# Substitutions in a minibinder against a Telluria group DUF4163 protein

The target is a DUF4163 domain-containing protein from the Telluria group.

Target sequence: MNVLVSAAWLTMALQPPTPPVSYRVDESKPSDSIAIQAVSVKAVAGMDRQAVGKVNAALTSATAGFAKEAKQCAAAAQGHLWGYQVRFDKALLSDNYLSIVFAKTTVCAGSPNEQKEARVFARKSGTPIPARTLFKQMLPAVRIAPAVSKNKELIRLDEDTAEQLIDDERCGFYLKNTSYRIWVDGTHLVLFPEFTQTYSFCQKEYLIHRW

Starting minibinder: SERERRIEEAVADADATIKRLREQTGDERFIEKVALAKFLQITDEFGISRFAVREIAKLLRKKGYPRLAKFLLRSASEAEYESLSERVKEVDAE

None of these binders has been made or assayed, so every structure and binding effect is a prediction.

## Design 1: L36I, L73A and A76H

Binder Leu36, in helix 2, rests against target Leu81, while binder Leu73 (helix 4) and Ala76 (a loop) have no lasting target contact. Swapped into the template, meaning the best design so far, these substitutions leave predicted binding about the same. The starting sequence remains the template.

Ile36 still meets target Leu81, which suggests that either aliphatic side chain suits this spot.

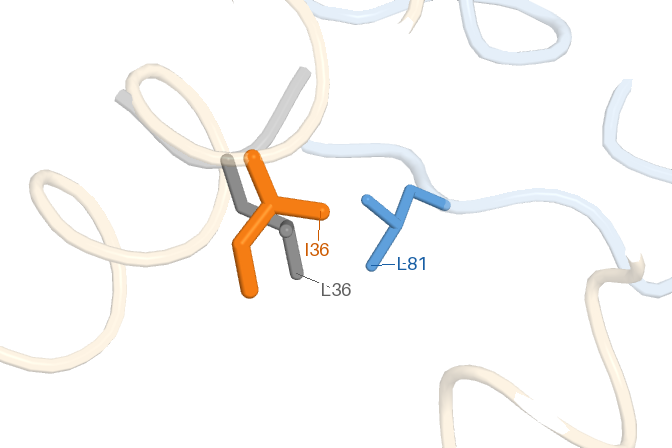
L36I beside target Leu81, with the old side chain in gray, the new one in orange and the target in blue. Each close-up shows one of several predicted models, with close polar atoms joined by dashes; the description keeps to bonds found in a majority of the models.

## Design 2: A37I and Q41L

In binder helix 2, Ala37 sits against target Val107 and Pro112, while Gln41 touches target Pro112 and hydrogen bonds to target Gln197. The model estimates that the pair greatly diminishes binding, so it is dropped.

No reliable bound structure emerges. A branched isoleucine may not fit where alanine's methyl group does, and leucine cannot make glutamine's hydrogen bond. Either could be responsible.

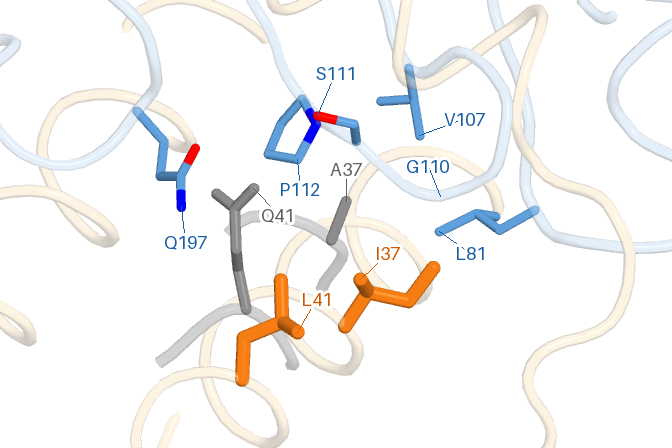
A37I and Q41L overlaid on the template's pose, near target Val107, Pro112 and Gln197.

## Design 3: L36I, I56Y and A76H

Binder Leu36 touches target Leu81, whereas binder Ile56 (helix 3) and Ala76 make no consistent contact. This variant is predicted to engage the target more strongly than the template does, and it becomes the new template.

Ile36 keeps the Leu81 contact, and Tyr56 and His76 stay off the target. Binder Glu9 gains a salt bridge to target Arg170, while binder Arg20 loses one to target Glu114. Relative to design 1, this variant both adds Tyr56 and retains Leu73, so the cause is not isolated. An indirect effect through the binder's fold is plausible.

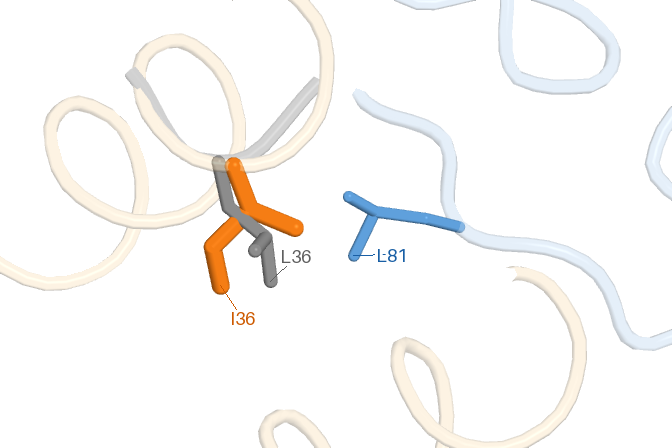
L36I next to target Leu81.

## Design 4: T25K and K33R

Binder loop residue Thr25 only grazes target Gln85. Binder Lys33, in helix 2, lies against target Leu81 and hydrogen bonds to target Ser33 and the backbone of target Trp82. Placed in the template, the two substitutions severely impair predicted binding and are discarded.

The model cannot place this variant with confidence. Arginine keeps the charge, but its broad guanidinium group may not fit a site that suits lysine's compact amine. T25K could also contribute.

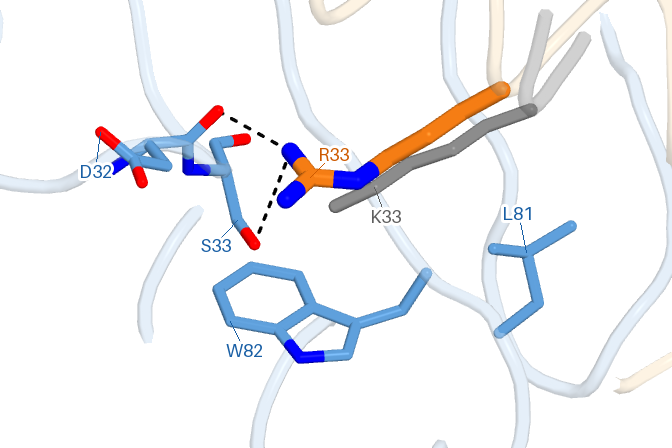
K33R among target Asp32, Ser33, Leu81 and Trp82.

## Design 5: D27R, A37L and K89F

Binder loop residue Asp27 hydrogen bonds to target Gln85, Ala37 meets target Val107 and Pro112, and Lys89 (helix 5) touches target Gly79. By the model's estimate, binding falls sharply, and the template stays.

The complex is too uncertain to read contacts from. Enlarging Ala37 is shared with design 2, which hints at crowding, although the charge reversal at 27 or the ring at 89 may matter too.

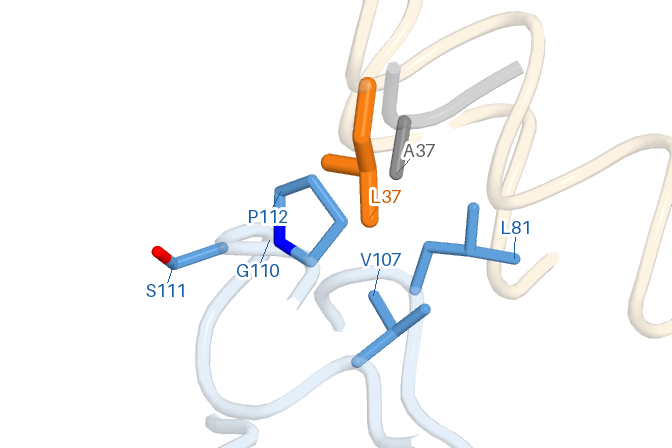
A37L superimposed on the template's pose, by target Leu81, Val107 and Pro112.

## Design 6: E32V and P66T

Neither binder Glu32 (helix 2) nor Pro66 (helix 4) is in regular contact with the target. The variant is expected to bind more strongly than the template, and both substitutions carry forward.

The new residues also stay off the target, but the polar contacts rearrange. Binder Thr17 gains a hydrogen bond to target Glu114, and binder Arg20 recovers its salt bridge there. Target Arg87 now bonds to binder Thr25 instead of Gln24. The Glu9 salt bridge disappears, as does a bond from binder Asp13 to the backbone of target Phe201. The helices may settle a little differently, but neither substitution can be credited alone.

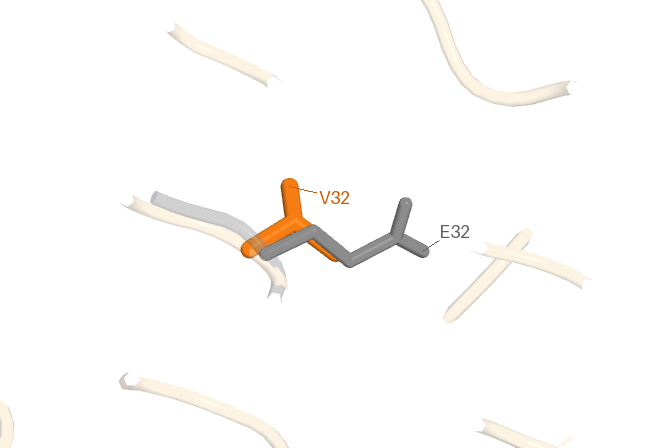
E32V, with no target residue near enough to draw.

## Design 7: D13E, E82Q and S85L

Binder Asp13, in helix 1, touches target Thr198 and hydrogen bonds to both the side chain and backbone of target Ser200. In binder helix 5, Ser85 touches target Leu81, and Glu82 has no regular target partner. Introduced into the template, the set impairs modelled binding and is not kept.

Glu13 lies against target Tyr199, Ser200 and Phe201 but makes neither hydrogen bond. Leu85 loses target Leu81, which binder Val88 now touches. Glutamate's extra methylene probably carries the carboxylate past its partners, though the helix 5 substitutions may share the blame.

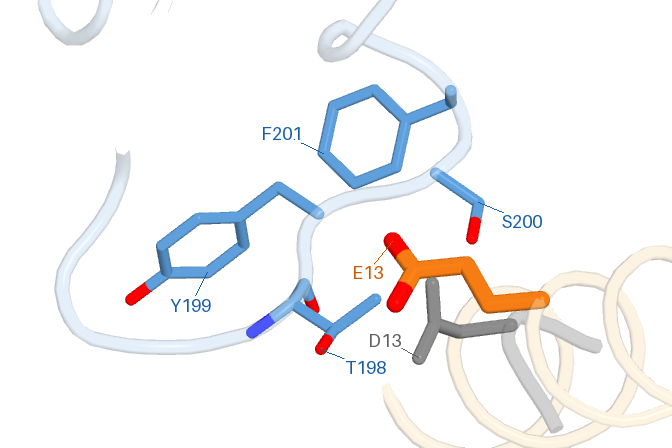
D13E beside target Thr198, Tyr199, Ser200 and Phe201.

## Design 8: A12W, Q24Y, F30N and Q41V

In binder helix 1, Ala12 is off the interface and Gln24 just brushes target Arg87, Ala103 and Thr105. In helix 2, Phe30 covers target Gly83, Gln85 and Thr105, and Gln41 touches target Pro112. The model estimates a large loss of binding, so the template is unchanged.

There is no dependable pose to inspect. Phe30 is a reasonable suspect, since a glycine in a strand leaves room for a flat ring, and asparagine would cover that surface poorly.

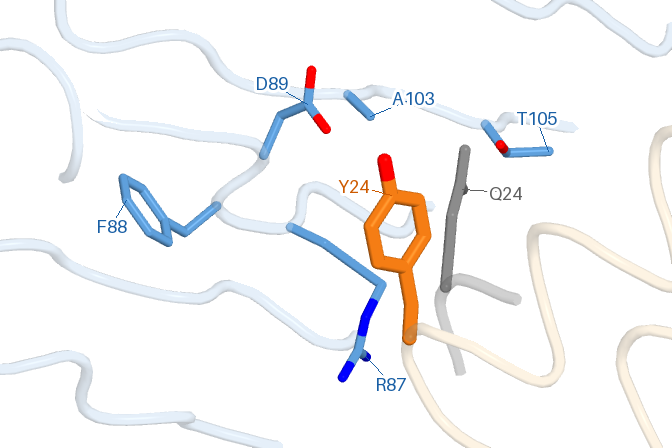
Q24Y overlaid on the template's pose, near target Arg87, Ala103 and Thr105.

## Design 9: E9V, D13H and F30Q

Binder Glu9 (helix 1) skims target Phe201, Asp13 bonds to target Ser200, and Phe30 lies across the target's strands. The variant is predicted to engage the target far less strongly than the template and is set aside.

Its binding mode is unresolved. Removing both the Asp13 carboxylate and the Phe30 ring plausibly weakens two separate parts of the interface.

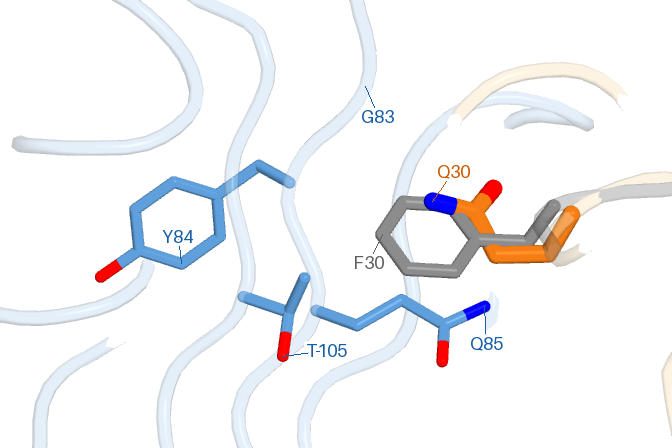
F30Q on the template's pose, facing target Gly83, Tyr84, Gln85 and Thr105.

## Design 10: L21Q and K33F

Binder Leu21, in helix 1, rests on target Thr105, and binder Lys33 bonds to target Ser33 and Trp82. Swapped into the template, this pair greatly reduces computed binding and is rejected.

No trustworthy complex results. Phenylalanine cannot donate lysine's hydrogen bonds, and glutamine makes a hydrophobic contact polar, so both substitutions may cost something.

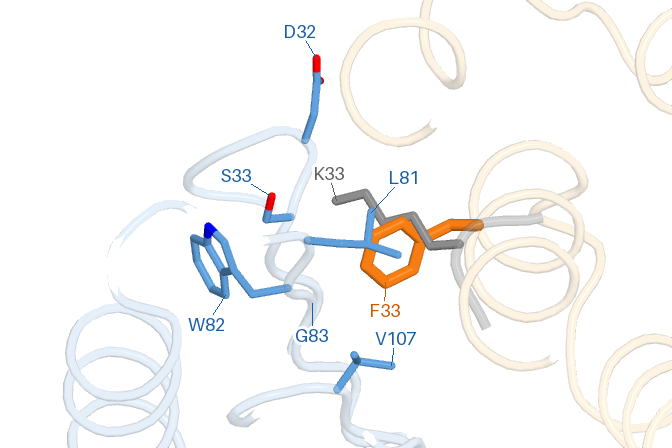
K33F near target Ser33, Leu81, Trp82 and Val107.

## Design 11: A12P, D13P and F30S

Binder Ala12 has no stable target contact, Asp13 holds target Ser200, and Phe30 covers the patch around target Gly83. The model estimates that binding is greatly diminished, and the template stands.

New contacts cannot be assigned. Consecutive prolines probably disrupt helix 1, on top of removing the Asp13 carboxylate, and serine replaces little of the ring's surface.

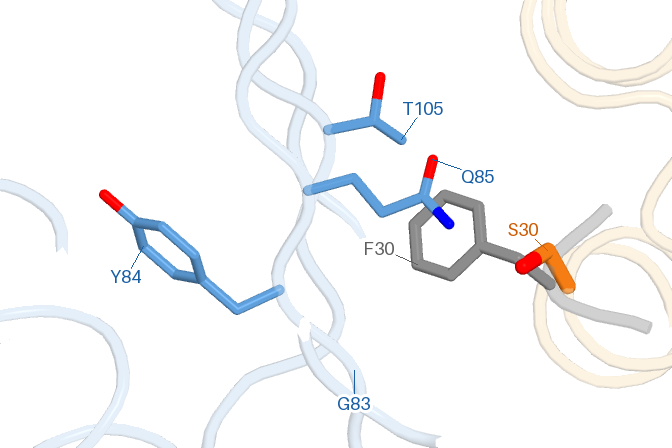
F30S superimposed on the template's pose, by target Gly83, Gln85 and Thr105.

## Design 12: L21K, D27Q, A37L and K38L

Binder Leu21 touches target Thr105, and Asp27 bonds to target Gln85. Binder Ala37 and Lys38, in helix 2, both meet target Pro112, with Ala37 also against target Val107. This variant is expected to bind far more weakly than the template and goes no further.

The model finds no convincing placement. Every design that enlarges Ala37 fares badly, which fits a tight space, although each also alters other contacts.

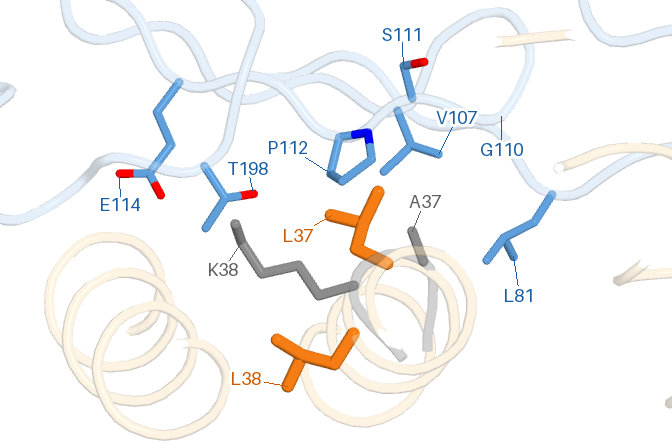
A37L and K38L laid over the template's pose, near target Val107, Pro112 and Thr198.

## Design 13: G26D, F71A, L73A and A79E

Binder Gly26 is in a loop, Phe71 and Leu73 are in helix 4, and Ala79 is in helix 5. None touches the target consistently. Added to the template, the four substitutions boost predicted binding, and this becomes the new template.

The new side chains make no steady contact either, so the interface does not explain the gain. Altered helix packing or added negative charge might play a part.

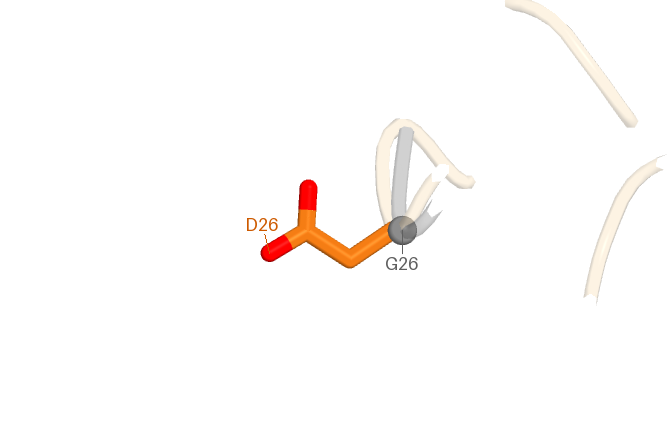
G26D, with no target residue within drawing distance.

## Design 14: T17Y, L21T, I36F and Q41N

In binder helix 1, Thr17 hydrogen bonds to target Glu114 and Leu21 touches target Thr105. In helix 2, Ile36 meets target Leu81, while Gln41 touches target Pro112 and bonds to target Thr198. The model estimates a steep drop in binding, so none is kept.

The bound arrangement is uncertain. The two aromatic rings may crowd their sites, while the shorter Thr21 and Asn41 may fail to reach their partners.

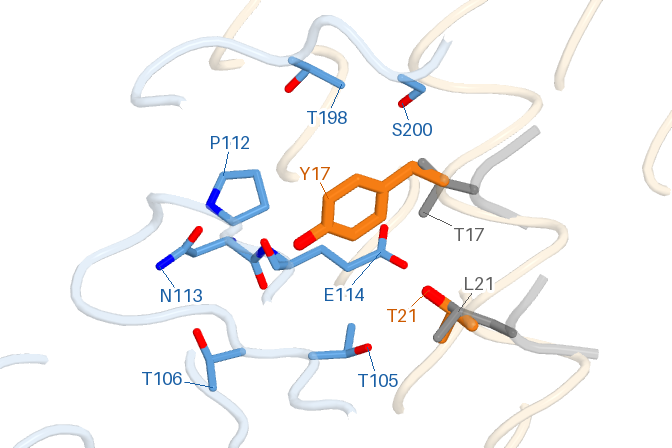
T17Y and L21T near target Thr105, Pro112 and Glu114.

## Design 15: V34H and T43V

In binder helix 2, Val34 lightly touches target Thr105 and Val107, and Thr43 has no persistent target contact. The variant is predicted to engage the target much less strongly than the template, which is retained.

His34 presses against target Val107 and Pro112, and Val43 stays clear. Binder Thr17 loses its packing against target Glu114, and binder Thr25 loses its hydrogen bond to target Arg87. A larger, polar ring on this nonpolar patch may push neighboring contacts apart, though T43V is not ruled out.

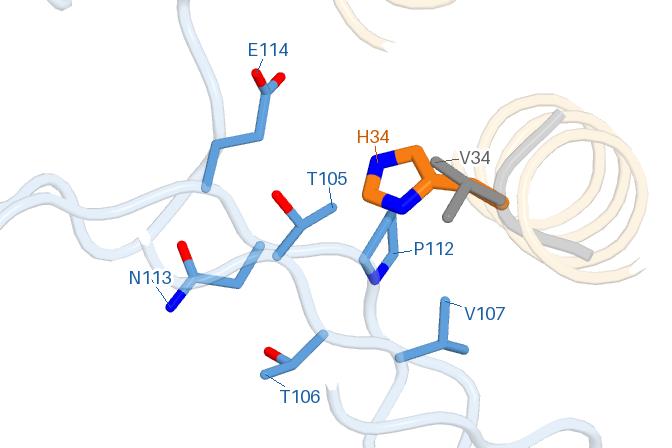
V34H beside target Thr105, Val107, Pro112 and Glu114.

## The best design and what this target favors

Design 13 is the best overall, with far better predicted binding than the start. It carries G26D, E32V, L36I, I56Y, P66T, F71A, L73A, A76H and A79E.

Final sequence: SERERRIEEAVADADATIKRLREQTDDERFIVKVAIAKFLQITDEFGISRFAVREYAKLLRKKGYTRLAKALARSHSEEEYESLSERVKEVDAE

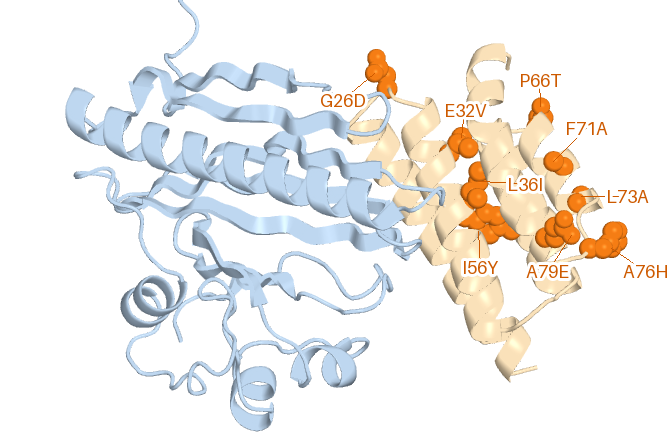
The final complex, with the target in pale blue, the binder in pale orange and side chains that differ from the start as orange spheres.

The predictions favor a close nonpolar fit at the center: an aromatic ring at binder position 30 over target Gly83, Gln85 and Thr105, leucine at 21 on target Thr105, and compact Val34 and Ala37 by target Val107. Leucine or isoleucine serves at 36, against target Leu81.

Around that center, they favor polar side chains of the appropriate length. Binder Asp13 pairs with target Ser200, Thr17 and Arg20 with target Glu114, Thr25 with target Arg87, and Asp27 with target Gln85. Binder Lys33 reaches target Ser33 and Trp82, while Lys38 and Gln41 lie on target Pro112 and bond to target Thr198.

Because the substitutions come in groups, these preferences are inferences. The predicted gains come from sets that change mostly noncontacting positions and preserve the interface side chains. The predictions argue against bulk at 34 or 37, prolines within helix 1, a polar residue at 30, and even conservative-looking replacements of Asp13 or Lys33.